# Nanobody variants against a Borreliaceae holo-[acyl-carrier-protein] synthase

A lone histidine sits in a loop at this binding site, between an exposed strand and a helix bearing both charged and hydrophobic side chains. It belongs to holo-[acyl-carrier-protein] synthase from Borreliaceae, the target of a 116-residue nanobody. The structures and binding effects described here are computed rather than measured, and may be mistaken.

Target sequence: MKSIGCDIIKVERFKNFLENKKKMERFFTHKEIENFKLKGGSIIESLAGKFAAKESLIKALSPLLQYKINYTLKDIEVIKSLKGNAEFCLHNEVEKFAIKMNLKLYLTISHEKEYAIAFVIVEN

Starting nanobody: QLQLVESGGGLVQAGGSMRLSCAASGTLSIFAMGWHRQAPGKQRELVAKIYYGSTYYDDSVKGRFTISRDNTKNTVYLQMNSLKVEDTAVYYCAARANSATTQYYWGQGTQVTVSS

Modelled complex:
Amino acid sequence: MKSIGCDIIKVERFKNFLENKKKMERFFTHKEIENFKLKGGSIIESLAGKFAAKESLIKALSPLLQYKINYTLKDIEVIKSLKGNAEFCLHNEVEKFAIKMNLKLYLTISHEKEYAIAFVIVEN
Amino acid sequence: QLQLVESGGGLVQAGGSMRLSCAASGTLSIFAMGWHRQAPGKQRELVAKIYYGSTYYDDSVKGRFTISRDNTKNTVYLQMNSLKVEDTAVYYCAARANSATTQYYWGQGTQVTVSS
């Protein structure tokens, strides 16, 4: 079984997030917010990429759901590994679902100055 | 290929302490490890996990259990204090292999039984 999700996000959408802590904390964990400092790049590009990744996973999971699960976008944490690639760290009901279904997730994120795109494959 | 071997389970009286260990071996690099447990008739549930210098605990064990990792030995530990009868379960070590995938690897489990 394989499923796919993709999302493209205009980076400009995130310009005001830095000035609105409540908006940022609604969608991103503290670790995700601090993760941009390790990359040395633009914070709004990083946030756009992470948001696109979360949405891509939701799209890929949607056809696989056998029951309704409760989640927030913070349950789909996107962090840069020590090797520099972006990875999912899932929590709560999303993590339970991934374990139950023995899912393997593949993620890539790409940027062009105005846009971020993420691509997710889910298989078992 | 990744193999996980748990040890340290057994019988303990309520209020007691126990330390679980999980040694990982194989060819895959590991960046995250954790513990799950399964009580009779229940689904396997997360207890604690450790990744990128961060820890996460289920609310039922916060303040009582401590997860730690020795990266030089590829070993994760679960220190369990103030044990309750409700903590009785088979405890499974879990690991996530390196980058680009979220595949979970599991040990065979170790029984923890807390008597009143």

Numbering is sequential along each chain, not by an antibody scheme. The histidine is target H91, which hydrogen-bonds to K49 and Y51 of the nanobody's CDR2. CDR3 runs from target E87 and F88 across to K104, L105, Y106 and the helix carrying E95 and I99. Each variant is built on the best design so far, the incumbent, and compared with it.

## 1. S99Y

S99Y underperforms in silico, so the starting design remains the incumbent. This CDR3 serine hydrogen-bonds to target E87 through its backbone. Tyrosine could in principle do the same, but the variant cannot be placed reliably, which may mean there is too little room for a ring.

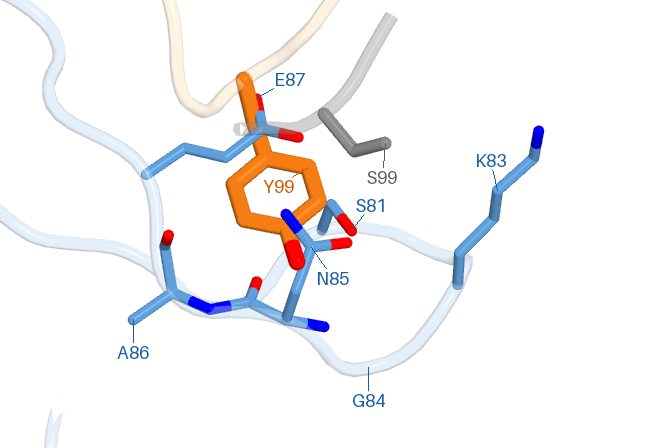
S99Y laid onto the incumbent's pose near target S81, N85 and E87, with the old side chain gray, the new one orange and target residues blue. The close-ups each come from a single predicted structure, whose polar contacts are dashed; only those that persist from model to model count as bonds in the text.

## 2. R96F/A100S

With R96F/A100S, the modelled interaction gets much weaker, and the pair is dropped. In CDR3, R96 forms a salt bridge with target E87 and hydrogen-bonds to the F88 backbone, while binder A100 only grazes target L105, Y106 and L107. Phenylalanine puts a rigid, nonpolar ring beside polar partners, but no dependable pose emerges, and this variant alone cannot separate the mutations.

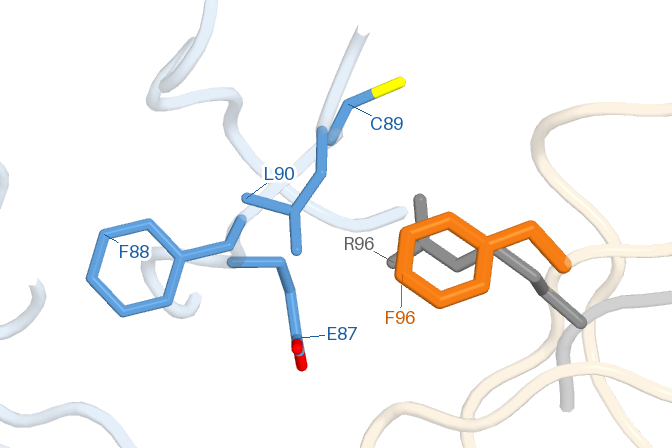
R96F beside target E87, F88, C89 and L90.

## 3. A100S

On its own, A100S leaves the modelled interaction about the same and is not kept. Serine brushes the same target residues as alanine, although binder T102 loses its hydrogen bond to the target L105 backbone. The previous loss therefore probably involves R96F.

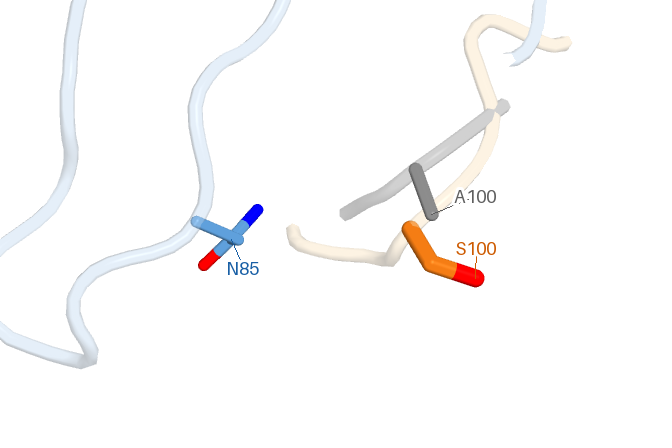
A100S with target N85.

## 4. S29P/N98S

S29P/N98S ties with the incumbent in silico and does not replace it. CDR1 position 29 makes no lasting target contact as serine or proline. In CDR3, N98 skims target E87, and its replacement skims S81 as well. Both positions look peripheral, and the bond from binder T102 to the target L105 backbone again disappears without evident cost.

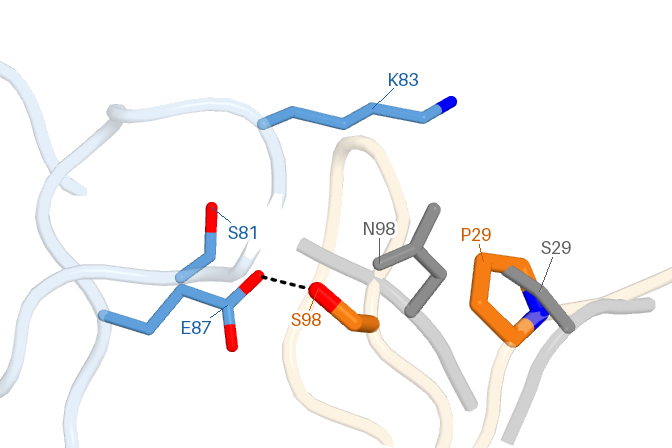
S29P/N98S with target S81, K83 and E87.

## 5. S29W/S99H

S29W/S99H underperforms badly in silico and is discarded. Binder S29 has no steady partner, S99 has its backbone bond to target E87, and with rings at both positions the binding mode becomes uncertain. Crowding at 99 would agree with S99Y, though the tryptophan may contribute too.

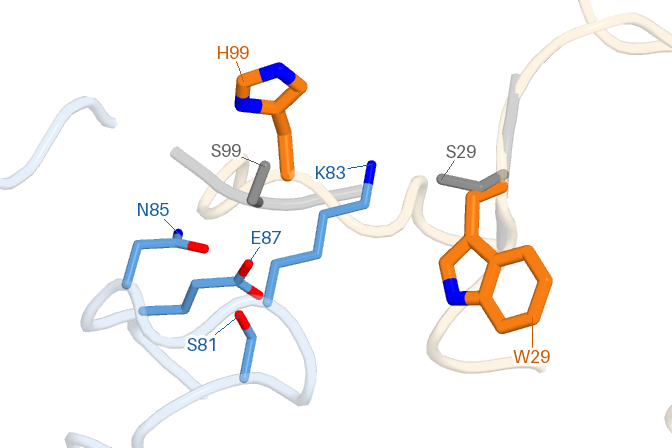
S29W/S99H laid onto the incumbent's pose, with target S81, K83, N85 and E87.

## 6. N98S

N98S alone makes no appreciable difference in silico, and the incumbent stands. Asparagine and serine each make only glancing contact with target E87, so the amide seems to add little.

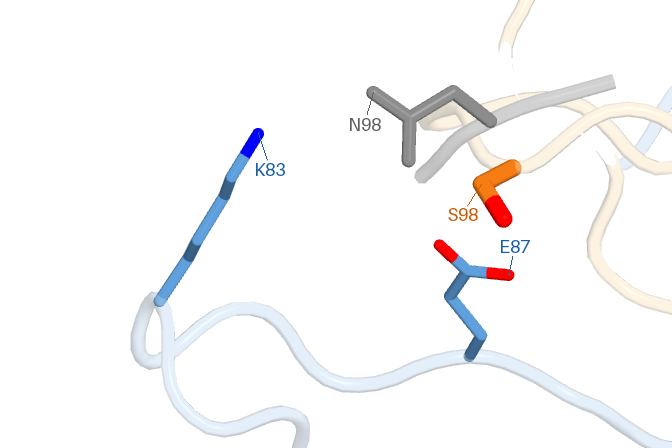
N98S near target K83 and E87.

## 7. R96M

The modelled interaction holds steady with R96M, which is not adopted. Methionine gives up arginine's bonds to target E87 and F88, and the nanobody shifts. Binder Y51 and Y52 lose hydrogen bonds to target H91 and K31, respectively, but Y52 gains packing against target L82, and binder S99 trades its backbone bond to target E87 for another hydrogen bond and packing.

The salt bridge is apparently replaceable. R96F may therefore have suffered more from the ring's shape than from the missing charge.

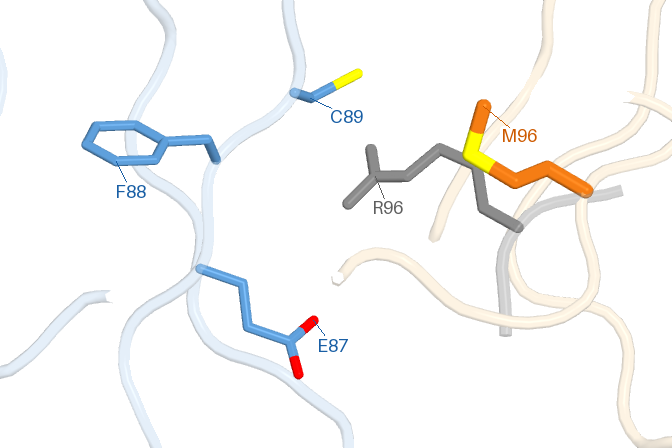
R96M beside target E87, F88 and C89.

## 8. Y52E

Y52E performs on a par with the incumbent in silico, so tyrosine stays. Glutamate preserves this CDR2 position's backbone bond to target K31 and its packing against I79, while binder A100 and T101 settle against target Y106 and K104. The aromatic ring appears dispensable in this pose.

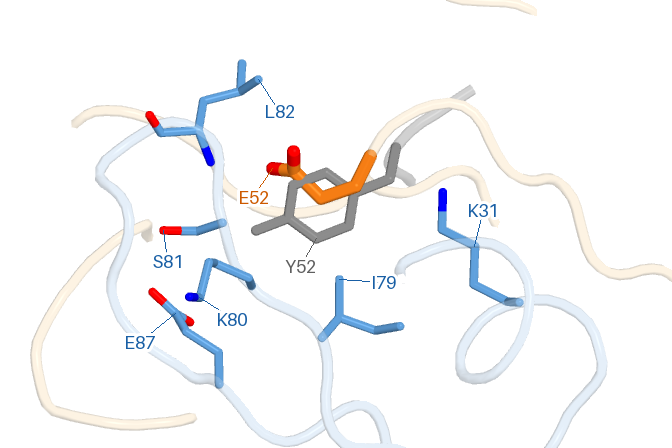
Y52E among target K31, I79, S81 and E87.

## 9. F31L/Y51D

F31L/Y51D makes the modelled interaction far weaker and is rejected. In the incumbent, F31 of CDR1 rests on target E87, while binder Y51 lies against target C89 and H91 and hydrogen-bonds to E77 and H91. The variant has no trustworthy pose. Aspartate plausibly hurts by removing the ring and bringing negative charge near target E77, but its effect cannot be separated from the leucine's.

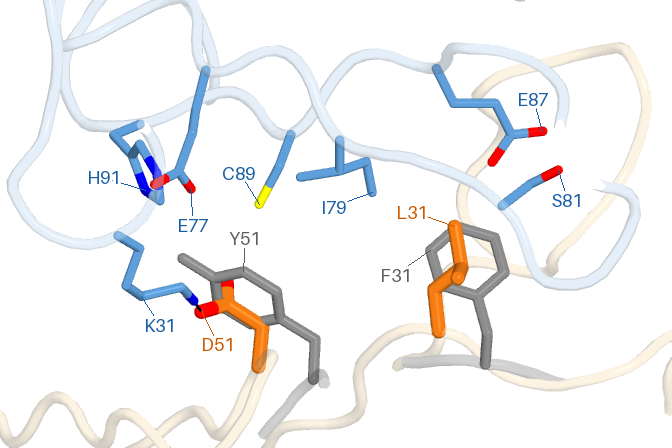
F31L/Y51D with target E77, E87, C89 and H91.

## 10. Y52I

Y52I neither strengthens nor weakens the modelled interaction appreciably, and is set aside. The backbone bond to target K31 survives, while the packing moves from target I79 to K31. Tyrosine, glutamate and isoleucine all serve, as one might expect where the hydrogen bond comes from the main chain.

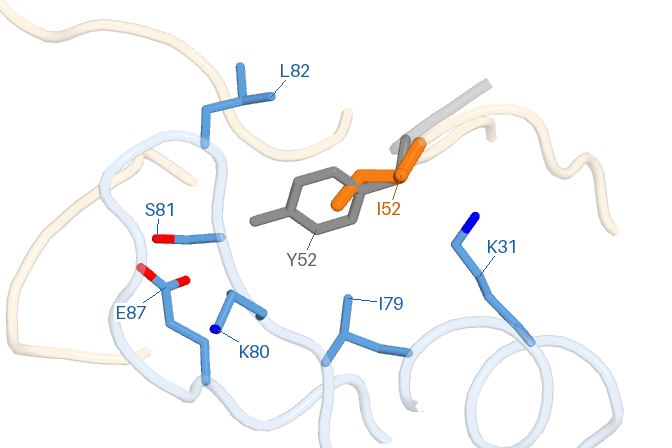
Y52I among target K31, I79 and L82.

## 11. F31I/Q103M

In silico, F31I/Q103M comes out level, leaving the incumbent in place. Isoleucine only grazes target E87, where phenylalanine packed, and methionine exchanges glutamine's packing on target K104 for light contact with N102 and L103. Binder Y51 loses its hold on target E77 and H91. New contacts may compensate: binder Y52 reaches target L82 and E87, and binder S54 meets target K31.

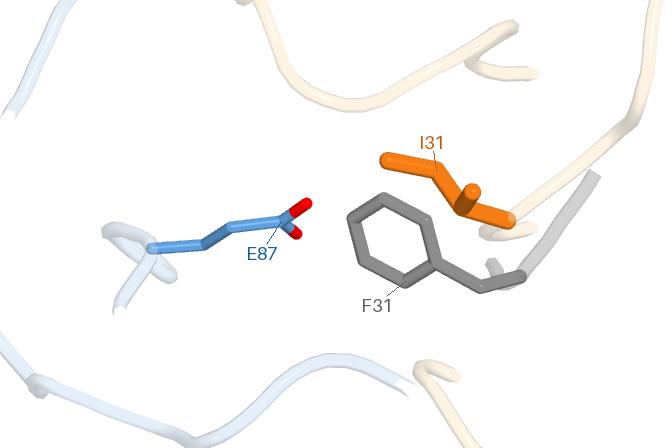
F31I beside target E87.

## 12. R96M/Y104D

R96M/Y104D underperforms in silico and is not carried forward. Besides the arginine's bonds to target E87 and F88, it removes a CDR3 tyrosine that hydrogen-bonds to target E95 and covers I99. The new contacts are uncertain, but R96M was tolerated alone, so suspicion falls on Y104D or the combination. A short carboxylate would cover the isoleucine poorly and could repel the glutamate.

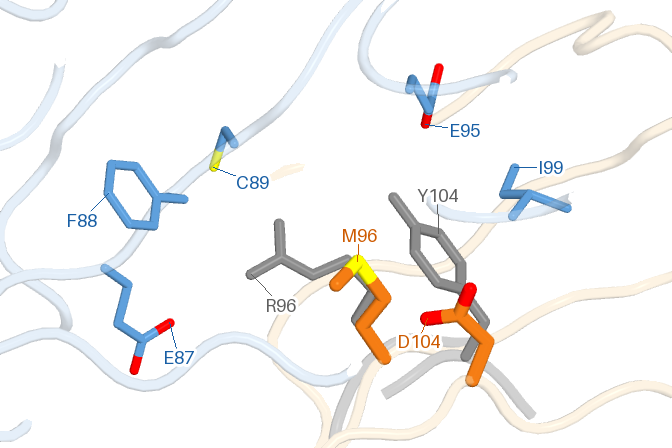
R96M/Y104D laid onto the incumbent's pose, with target E87, F88, E95 and I99.

## 13. T102W

With T102W, the modelled interaction is essentially unchanged, and threonine is retained. Tryptophan keeps this CDR3 position's packing against target F88 and L105, extends to L90 and A98, and bonds backbone to backbone with L105. Binder T101 also gains contact with target K104. The hydrophobic patch accommodates a large ring, and the contacts do not explain why this brings no benefit.

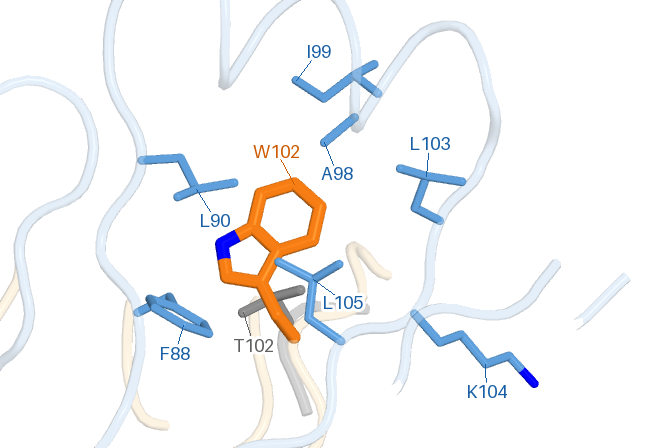
T102W among target F88, L90, A98 and L105.

## 14. Y51F/Y104N

The modelled interaction gets far weaker with Y51F/Y104N, so both tyrosines stay. Phenylalanine lacks the hydroxyl that binder Y51 offers target E77 and H91. Asparagine lacks the ring and reach with which binder Y104 engages target I99 and E95. No convincing pose is found, and either mutation, or both, could be responsible.

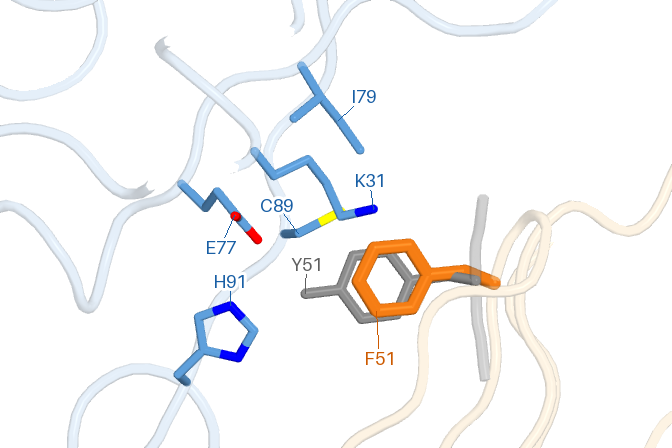
Y51F laid onto the incumbent's pose, with target E77, I79, C89 and H91.

## 15. K49Y/S54D

K49Y/S54D underperforms by a wide margin in silico and is dropped. Binder K49 forms a salt bridge with target E95 and hydrogen-bonds to H91 and the L90 backbone, whereas binder S54 merely brushes target K31. Losing such a well-connected ammonium group is the likelier cause, but the variant's placement is unresolved and neither mutation is isolated.

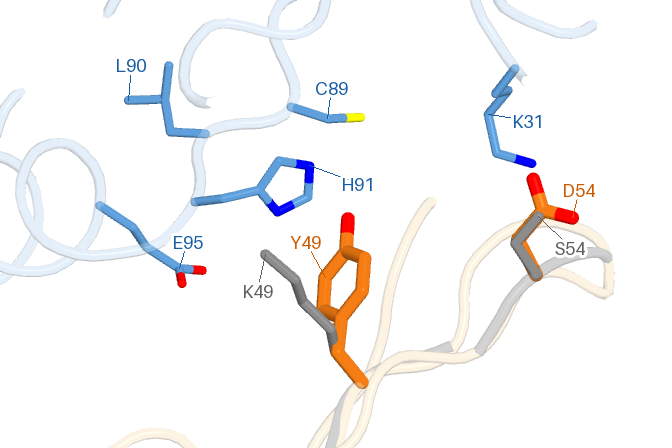
K49Y/S54D laid onto the incumbent's pose, with target K31, L90, H91 and E95.

## 16. A100V

A100V outperforms the starting design in silico and becomes the incumbent. Where alanine hardly reached the target strand, valine packs against target K104 and Y106 and forms a main-chain hydrogen bond with L105. Its branched, nonpolar side chain favors an extended backbone, which may explain why it pairs with the strand when serine did not.

The pose shifts as well. Binder R96 releases target E87 and F88, binder Y52 now hydrogen-bonds to that glutamate, and binder S99 replaces its backbone bond to it with another hydrogen bond and packing.

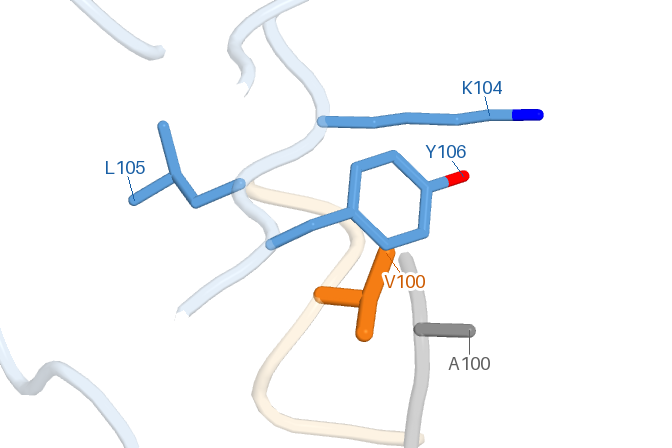
A100V against target K104, L105 and Y106, with the old binder laid onto the new pose.

## 17. A32L/Y56R

Adding A32L/Y56R makes the modelled interaction much stronger, and both mutations join A100V in the incumbent. In CDR1, leucine just reaches target C89, where alanine had no steady contact. In CDR2, Y56 lay against target H91 and hydrogen-bonded to N92; arginine keeps the packing and bonds to H91 itself. Binder Y104 also gains packing against target E95.

Arginine's flat, hydrogen-donating guanidinium could suit the histidine, and leucine may fill space at the interface, but neither can be credited separately.

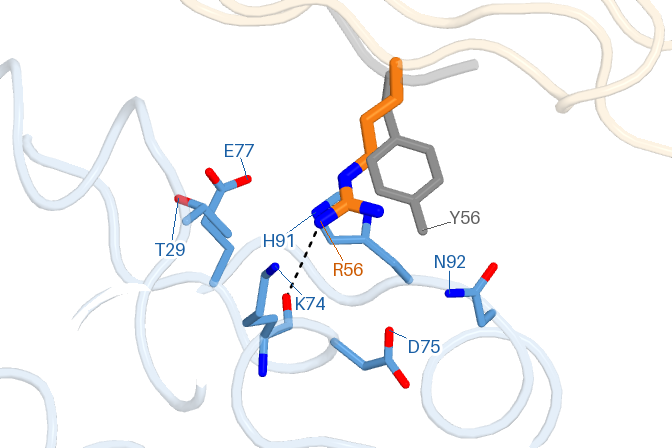
Y56R with target D75, E77, H91 and N92.

## 18. S54Y/V100G

S54Y/V100G underperforms heavily in silico, and the incumbent is kept. Tyrosine packs against target K31, which serine only skimmed, while glycine abandons target K104, L105 and Y106 for a backbone bond to E87. As the nanobody shifts, its R96 regains target E87 and F88 and its T55 bonds to target K31. However, binder F31 and Y51 lose packing on target I79, and Y51 also on target E77.

Flexible glycine probably undoes the strand pairing, although a contribution from S54Y cannot be excluded.

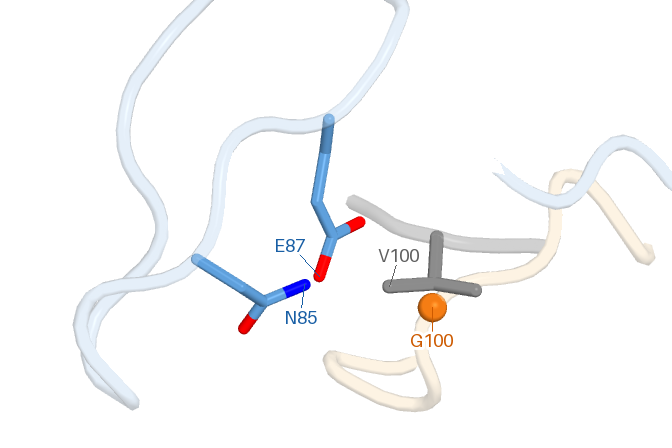
V100G near target N85 and E87, with the old binder laid onto the new pose.

## 19. T102F

T102F roughly matches the incumbent in silico and is not taken up. In the current pose, threonine packs against target A98 and L105 and hydrogen-bonds to the A98 and L103 backbones. Phenylalanine loses those bonds but extends the packing to target L90, E95 and I99, while binder Q103 lets go of target I99 and N102. Added burial may simply offset the lost polar contacts.

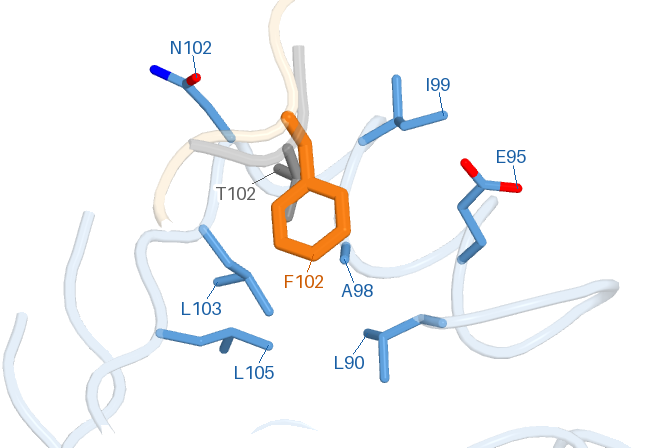
T102F among target L90, E95, A98, I99 and L105.

## The best design and what the target wants

The best design overall is A32L/Y56R/A100V, which far outperforms the start in silico and has a confidently predicted interface.

Final nanobody: QLQLVESGGGLVQAGGSMRLSCAASGTLSIFLMGWHRQAPGKQRELVAKIYYGSTRYDDSVKGRFTISRDNTKNTVYLQMNSLKVEDTAVYYCAARANSVTTQYYWGQGTQVTVSS

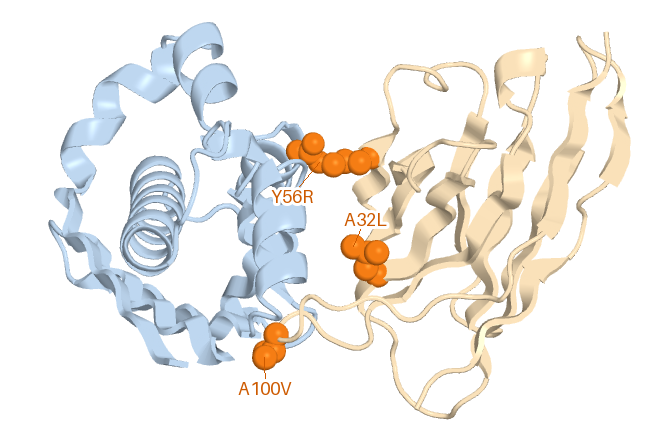
The final complex, with the target pale blue, the binder pale orange and the A32L/Y56R/A100V side chains as orange spheres.

The predictions favor a binder that surrounds target H91 with CDR2 and pairs CDR3 with the strand around target L105. At the histidine, that means a lysine at binder position 49 that also reaches target E95, a tyrosine at 51 offering both ring and hydroxyl, and an arginine at 56, accompanied by leucine at 32 in CDR1. In CDR3, they favor valine at 100 for strand pairing and tyrosine at 104 against the target helix. Only the valine's benefit is isolated; the other preferences are inferred from paired mutations and contacts. Around this core, binder F31 covers target I79 and C89, and framework E45 forms a salt bridge with target K96.

Binder positions 52, 98 and 102 tolerate the substitutions tried, and the salt bridge from binder R96 is dispensable. The predictions argue against rings at binder positions 49, 96 and 99, glycine at 100, and short polar or acidic replacements for the tyrosines at 51 and 104, again mostly on evidence from pairs. Extra bulk alone is not rewarded: aromatics at 102 touch more of the target without improving predicted binding.